# Mutating an antibody Fv against a bacterial ferredoxin

The target is a ferredoxin from Pseudomonadota, a member of a family of small iron-sulfur proteins that transfer electrons.

Target sequence: MPRGCKCKGHIMISVTFITNDNKVLQGPENSNLLRISLRGQGGIPFKCGGGLCGTCKCRIEQGQEHVDAVKPKERKHLSDEQIDQGYRMACQTFVNGDVSVSW

The binder is an antibody Fv with a heavy chain (HC) and a light chain (LC).

Starting sequences: VH: EVQLVQSGAEVKKPGASVKVSCKASGYTITSHPHHWVRQAPGQGLEWIGYIAPYLEFETYARKFQGRVTMTADTSTSTVYMELSSLRSEDTAVYYCARLVYDSRPGLDYWGQGTLVTVSS VL: DVQVTQSPSSLSASVGDRVTITCRSSQSVYYSNGKYWLSWYLHKPGKAPQLLIYEYNRRASGVPDRFSGSGSGTDFTLTISSLQPEDFATYYCQQDGNNLYTFGQGTKVEIK

Predicted complex (target, then binder):
Amino acid sequence: MPRGCKCKGHIMISVTFITNDNKVLQGPENSNLLRISLRGQGGIPFKCGGGLCGTCKCRIEQGQEHVDAVKPKERKHLSDEQIDQGYRMACQTFVNGDVSVSW
Amino acid sequence: EVQLVQSGAEVKKPGASVKVSCKASGYTITSHPHHWVRQAPGQGLEWIGYIAPYLEFETYARKFQGRVTMTADTSTSTVYMELSSLRSEDTAVYYCARLVYDSRPGLDYWGQGTLVTVSS
Amino acid sequence: DVQVTQSPSSLSASVGDRVTITCRSSQSVYYSNGKYWLSWYLHKPGKAPQLLIYEYNRRASGVPDRFSGSGSGTDFTLTISSLQPEDFATYYCQQDGNNLYTFGQGTKVEIK
């Protein structure tokens, strides 16, 4: 589907941070979800940022087809049921189209 | 064992810059944010900022915005803090610190500190 | 930035005394499930700071039971139930949220 606007040769995507009053932030394709949140104060919690602590757990509410595959590190913190429900570790998640997230 | 070993003491003149290193061992530095905290003589602890190398993200306290730069070199397992336009008020012991790995938020591993003295 | 203010600035106490230090943040430091991003540290001259309490009321590994944290909203308390000789130090609260961290100005606990 069309993603965000094209800016200077980059395709922009949008992330809606539902838990933070539906705040919308933008980034280039293949952006790390947690990094987008940190740069724009999206509100996803974090402590380690490297997939070790589980603090950045979030749920992709819309746009699951626009995120990369679940990584092995994430399965230490997420059950198969949670993964099926759209839970991800934001620090391990890359976004290539519009998504909405909660936590 | 997790260890953070900092570079040695420095004496600088006003207007100069200082770059303090913090060499990590016992873990992979890209998996953790690294914080810098200072204490001036007779003063309390003051947070300067952190770098999150995996996320390619840094943030600094408003007081230091524009004067501080934090970088990481994964090949040498070293993080750096550079403070520019030094003033006498920047005289302090500078600490690097790392969060506890197993999901306990807080600064639990600290370097030994680096004294930076700024004098004319 | 979130401002964090401690009270008192200093106190004198004897071994065995109960000591209470308070910390107030300028904004809520709530993060989820009844937990707050507020930590307490102990600092002695010539040594690196030592984490005592994280998530407002959880003791860090190796910290004795005499240390406890409590509070809610913007108001937090560190309690030392029976002061020991090694507890004479300066104590700091810290808001330790996502992007920005702020220390209180410190509370020096001295021998009476």

The site consists mainly of a target loop running from P45 to C53, together with the helical residues L34, R35, L38 and R39. Binder residues always carry an HC or LC label here, and numbering is sequential along each chain rather than by an antibody scheme.

All structures and outcomes below are model predictions, and none has been tested by experiment. Each mutant is compared with the baseline, the best design up to that point.

## HC Y54R

If HC Y54R is introduced, the predicted verdict for binding is impairment. The tyrosine, in CDR-H2, only grazes target N32, G49, C91, Q92 and F94. Arginine brings a positive charge near target K73, so repulsion is a likely cause. LC W37 also loses contact with target P45. We keep the starting design.

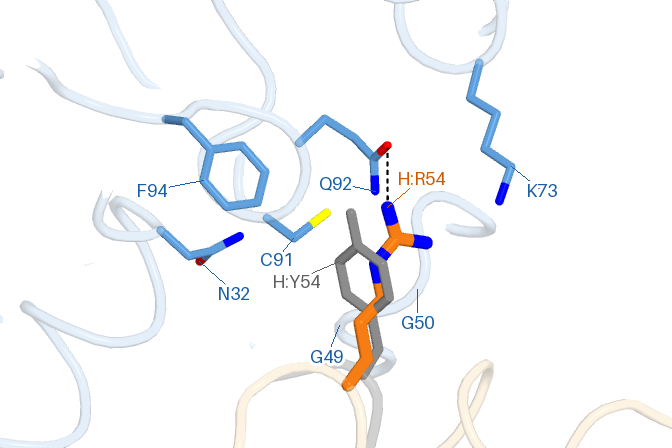
HC Y54R near target K73, Q92 and F94, with the old side chain in gray, the new one in orange and target residues in blue. Each close-up shows one of several predicted models, with close polar atoms joined by dashes; the description keeps to bonds found in a majority of the models.

## HC Y50K and HC Y101K

For HC Y50K with HC Y101K, predicted binding is far lower. In the baseline, HC Y50 in CDR-H2 rests against target F46, and HC Y101 in CDR-H3 against target L52. The mutant cannot be placed reliably, so its contacts are unknown. Setting charges beside two hydrophobic residues is plausibly costly, but this pair alone cannot apportion the blame. Both tyrosines stay.

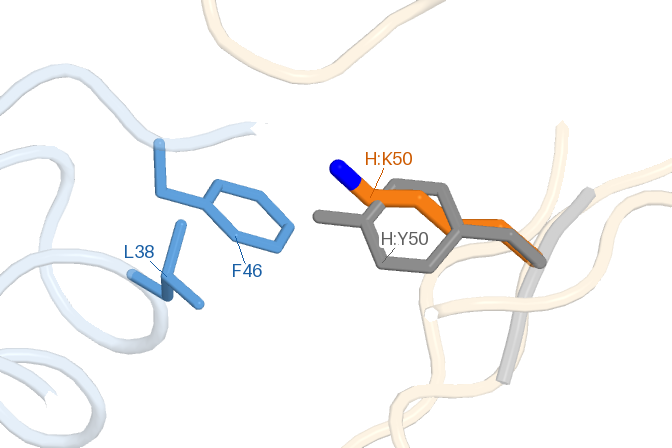
HC Y50K beside target L38 and F46, with the mutant laid onto the baseline pose.

## HC F57Y

If HC F57Y is engineered into the binder, the target is expected to find it an essentially unchanged partner. Either ring at this CDR-H2 position lies against target L38 and R39, so the added hydroxyl appears to offer little. The contact between LC W37 and target P45 disappears without evident cost. The baseline stands.

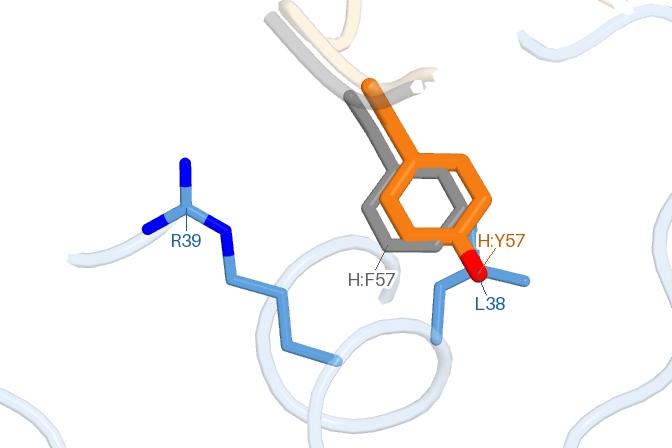
HC F57Y beside target L38 and R39.

## HC S103E

With HC S103E, the computed verdict is no real change. This CDR-H3 serine has no consistent contact with the target, and glutamate only brushes target H77. A side chain at the rim can probably stay hydrated, gaining and losing little. We retain serine.

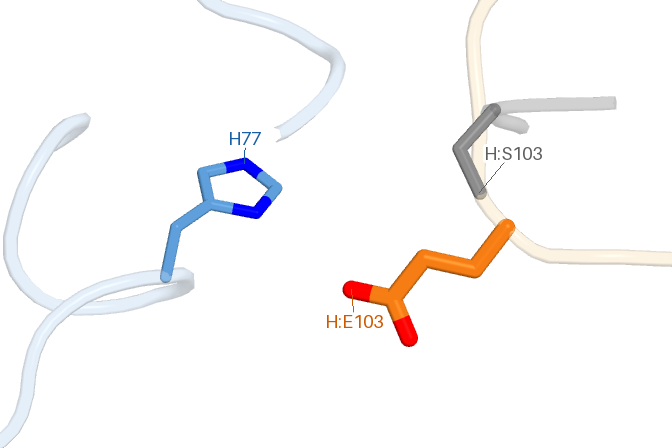
HC S103E near target H77, with the old binder laid onto the new pose.

## LC D96W

For LC D96W, modelled binding is much lower. The aspartate, in CDR-L3, makes only glancing contact with target K47, and the mutant has no trustworthy bound structure. Tryptophan may be too bulky here, or the negative charge near the lysine may matter. The mutation is dropped: a light contact need not mean a freely replaceable residue.

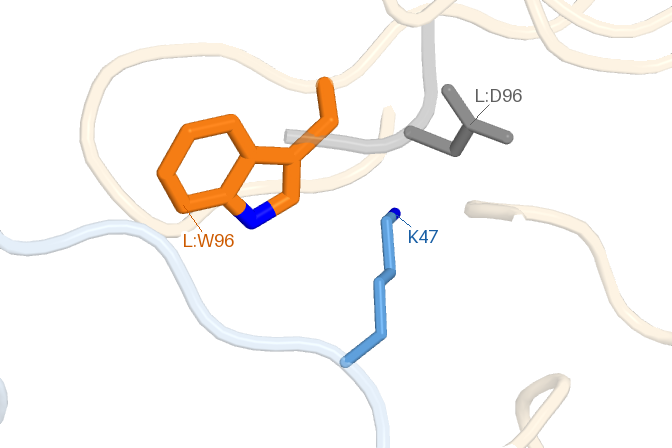
LC D96W near target K47, with the mutant laid onto the baseline pose.

## HC Y101S

An Fv carrying HC Y101S is predicted to be about as tight a partner as before. Serine still meets target L52, as tyrosine does, although LC W37 leaves target P45. The aromatic ring seems dispensable in this background, but removing it gains nothing, so the baseline holds.

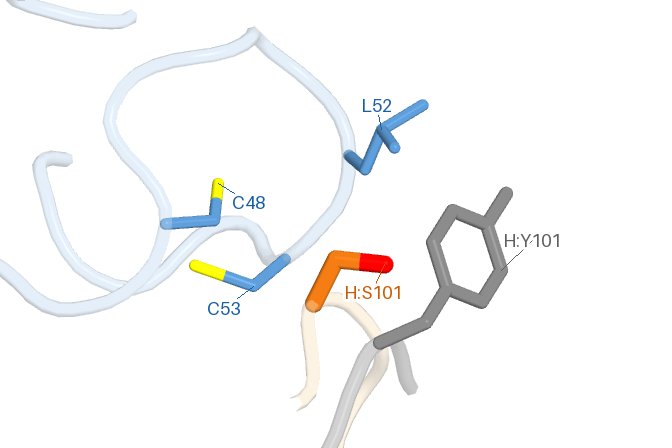
HC Y101S beside target C48, L52 and C53.

## HC Y50K

If HC Y50K is introduced alone, the prediction is impaired binding. Lysine keeps the contact with target F46, which HC A52 now touches too, while LC W37 loses target P45. A flexible, charged chain is probably a poorer neighbor for phenylalanine than another ring is. The loss is milder than in the double mutant, suggesting that HC Y101K adds to the damage there. We keep tyrosine.

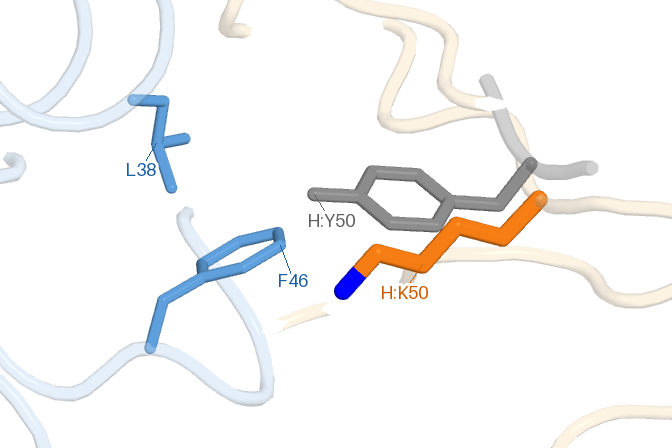
HC Y50K beside target L38 and F46.

## HC L99Y

For HC L99Y, computed binding falls sharply. This CDR-H3 leucine sits against target K47, and with tyrosine no dependable binding arrangement emerges. One reasonable inference is that the longer, rigid side chain does not fit beside the target loop. Leucine remains.

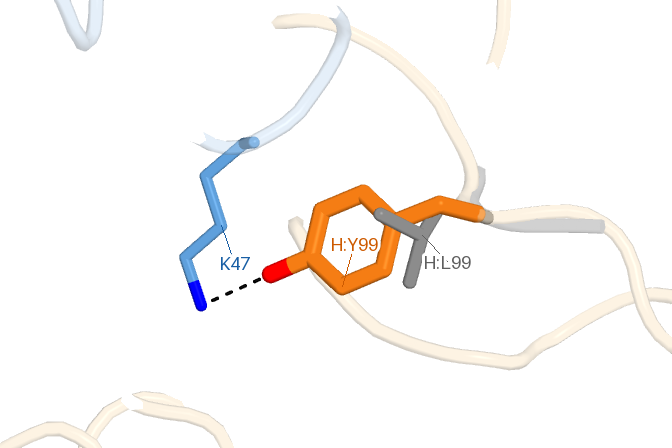
HC L99Y beside target K47.

## HC S31D and HC H32M

If HC S31D and HC H32M are engineered into CDR-H1, the target is predicted to find the Fv a tighter partner. HC S31 only skims target C48, G50 and L52. Aspartate forms a salt bridge with target K73, leans on L52 and makes a backbone-to-backbone hydrogen bond with G50. Next door, methionine contacts target C48, whereas histidine contacts L52.

Elsewhere, HC Y54 gains target Q92, HC L55 gains target C91 and LC N99 gains target L38, while LC W37 loses target P45. Charge pairing and better nonpolar contact could both help, and this mutant does not separate them. Both mutations enter the baseline.

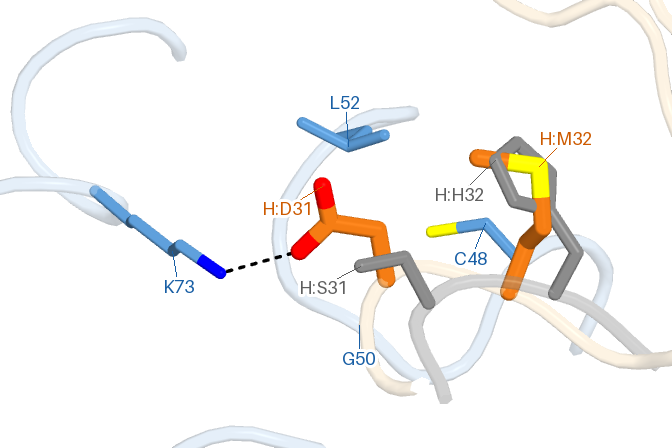
HC S31D and HC H32M with target C48, G50, L52 and K73.

## HC Y101K

When HC Y101K is introduced, the modelled verdict is impairment. Tyrosine in this baseline touches target L52 and C53; lysine keeps only L52, with HC S103 taking up C53. HC D31 loses its hydrogen bond to target G50, HC M32 its contact with target C48, and LC N99 a hydrogen bond to the target L38 backbone.

Since serine is tolerated here in the starting design, lysine's charge or length is a likelier culprit than the missing ring. The mutation is not kept.

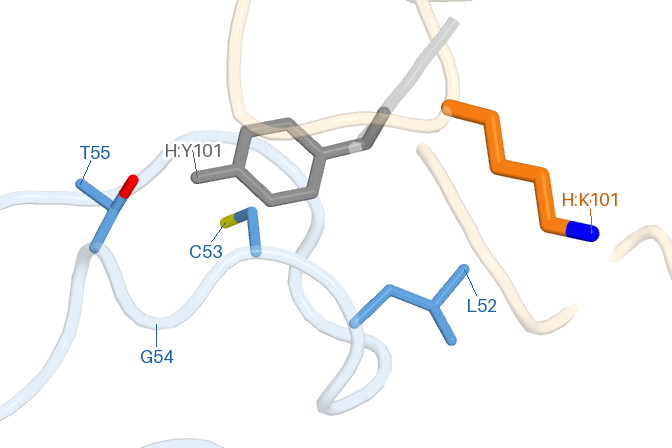
HC Y101K near target L52, C53, G54 and T55.

## HC D31L and HC L55Y

For HC D31L with HC L55Y, predicted binding is lower. Leucine at HC 31 gives up the salt bridge to target K73, the hydrogen bond to G50 and the contact with L52, and merely grazes the loop. In CDR-H2, HC L55 touches target L34, G49 and C91, whereas tyrosine spreads over L34, R35, L38, F46 and G49 and hydrogen-bonds to the G49 backbone.

Other contacts shift both ways: HC R104, for instance, gains a hydrogen bond to the target L52 backbone as HC Y101 leaves that residue. The lost salt bridge may outweigh the new contacts, though either mutation could be responsible. Neither is carried forward.

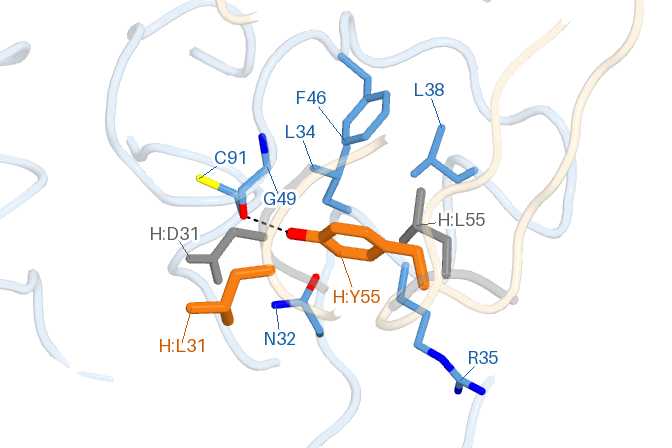
HC L55Y and HC D31L with target L34, R35, L38, F46 and G49, the old binder laid onto the new pose.

## LC S32Y

With LC S32Y built in, the Fv is expected to be a tighter partner. The CDR-L1 serine makes no lasting target contact, but tyrosine reaches target P45 and W103. Proline and tryptophan both offer ring surfaces that suit an aromatic neighbor, which probably explains the gain. In addition, LC W37 picks up target P45 and F46, and LC E55 forms a salt bridge with target K47. This mutant becomes the baseline.

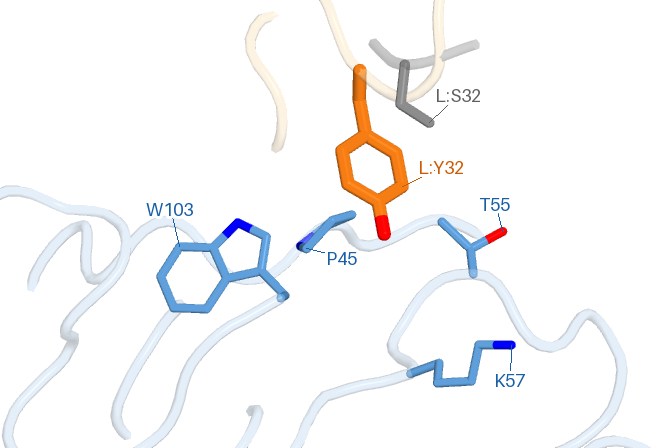
LC S32Y with target P45, T55, K57 and W103.

## HC F57L

If HC F57L is introduced, the predicted verdict is little or no change. Phenylalanine here contacts target R35, L38 and R39, and leucine retains the last two. HC Y54 gains target G50 while HC L55 loses target F46. Together with HC F57Y, this suggests that the position needs hydrophobic bulk more than a particular ring. Phenylalanine stays.

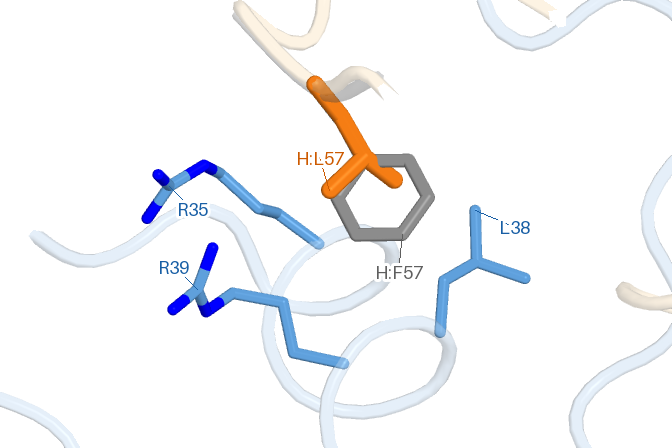
HC F57L beside target R35, L38 and R39.

## HC P33L

For HC P33L, computed binding is higher. Both residues at this CDR-H1 position lie against target F46, K47 and C48, but leucine adds a backbone-to-backbone hydrogen bond with C48. Proline has no amide hydrogen to donate, so the benefit may come from the backbone as much as from the side chain.

HC M32 also gains target L52, HC Y54 gains target G50, and the HC E56 backbone bonds to target R35. HC L55 loses target F46, and LC N99 its hydrogen bond to target L38. The mutation joins the baseline.

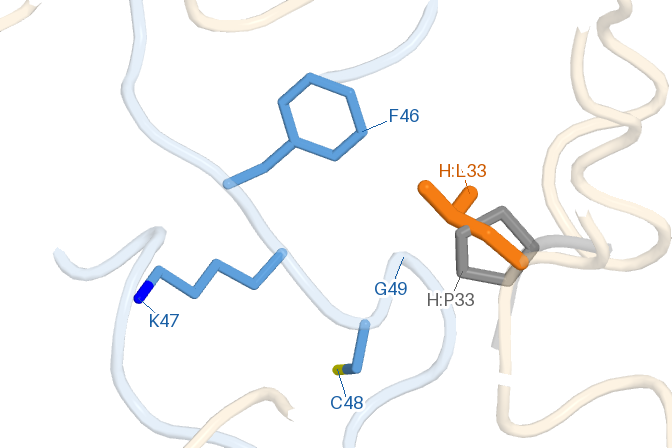
HC P33L with target F46, K47, C48 and G49.

## HC L55Q and LC Y32M

If HC L55Q and LC Y32M are engineered in, the target is predicted to find the Fv a looser partner. Glutamine keeps leucine's contact with target L34, adds L38, and hydrogen-bonds to the backbones of R35, G49 and C91. Methionine at LC 32, however, loses the tyrosine's hold on target P45 and W103, and LC W37 also slips off P45.

New hydrogen bonds largely replace bonds to water, so they may not repay the lost ring contacts, although the two mutations are not tested separately. We keep the baseline.

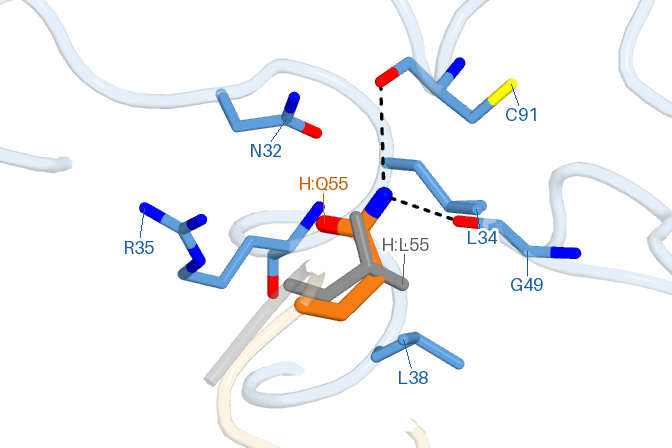
HC L55Q among target L34, R35, L38, G49 and C91.

## HC D31M

With HC D31M, the modelled verdict is impairment. Methionine preserves the contact with target L52 but cannot form aspartate's salt bridge to K73. No other contact changes, making this the clearest evidence that the charge pair matters. Aspartate stays.

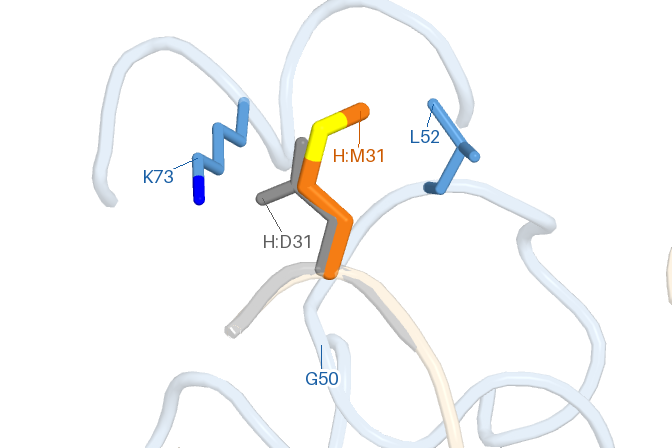
HC D31M near target G50, L52 and K73.

## The design with HC S31D, HC H32M, HC P33L and LC S32Y

The best design overall combines these four mutations. It is predicted to bind far better than the start, and its interface is modelled with confidence.

Final sequences: VH: EVQLVQSGAEVKKPGASVKVSCKASGYTITDMLHHWVRQAPGQGLEWIGYIAPYLEFETYARKFQGRVTMTADTSTSTVYMELSSLRSEDTAVYYCARLVYDSRPGLDYWGQGTLVTVSS VL: DVQVTQSPSSLSASVGDRVTITCRSSQSVYYYNGKYWLSWYLHKPGKAPQLLIYEYNRRASGVPDRFSGSGSGTDFTLTISSLQPEDFATYYCQQDGNNLYTFGQGTKVEIK

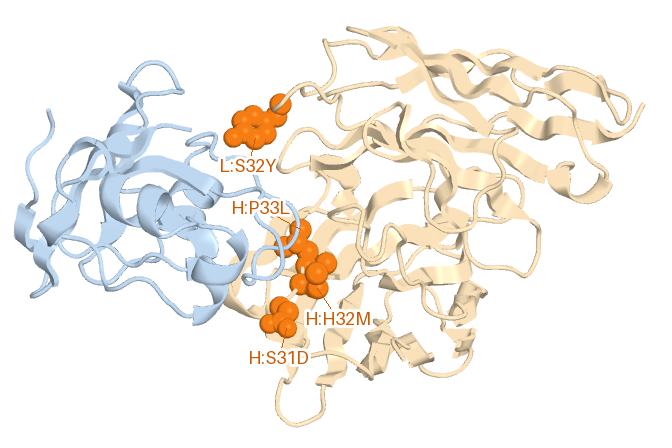
The whole final complex, with the target in pale blue, the binder in pale orange and the side chains that differ from the start as orange spheres.

## What this target wants from a binder

The predictions favor a CDR-H1 fitted closely to the target loop: an acidic residue at HC 31 to pair with target K73, and at HC 33 a nonpolar residue whose backbone can bond to target C48. Methionine at HC 32 covers target C48 and L52, though its own contribution is never isolated. On the light chain, they favor an aromatic residue at LC 32 against target P45 and W103, supported by LC W37 and LC N98 along the loop and by LC E55 opposite target K47.

They also favor keeping tyrosine at HC 50 against target F46, tyrosine at HC 54, leucine at HC 99 and aspartate at LC 96. HC 57, facing target L38 and R39, accepts phenylalanine, tyrosine or leucine.

The changes they disfavor are positive charge at HC 50, HC 54 or HC 101, large aromatic residues at HC 99 or LC 96 near target K47, and loss of the acid at HC 31.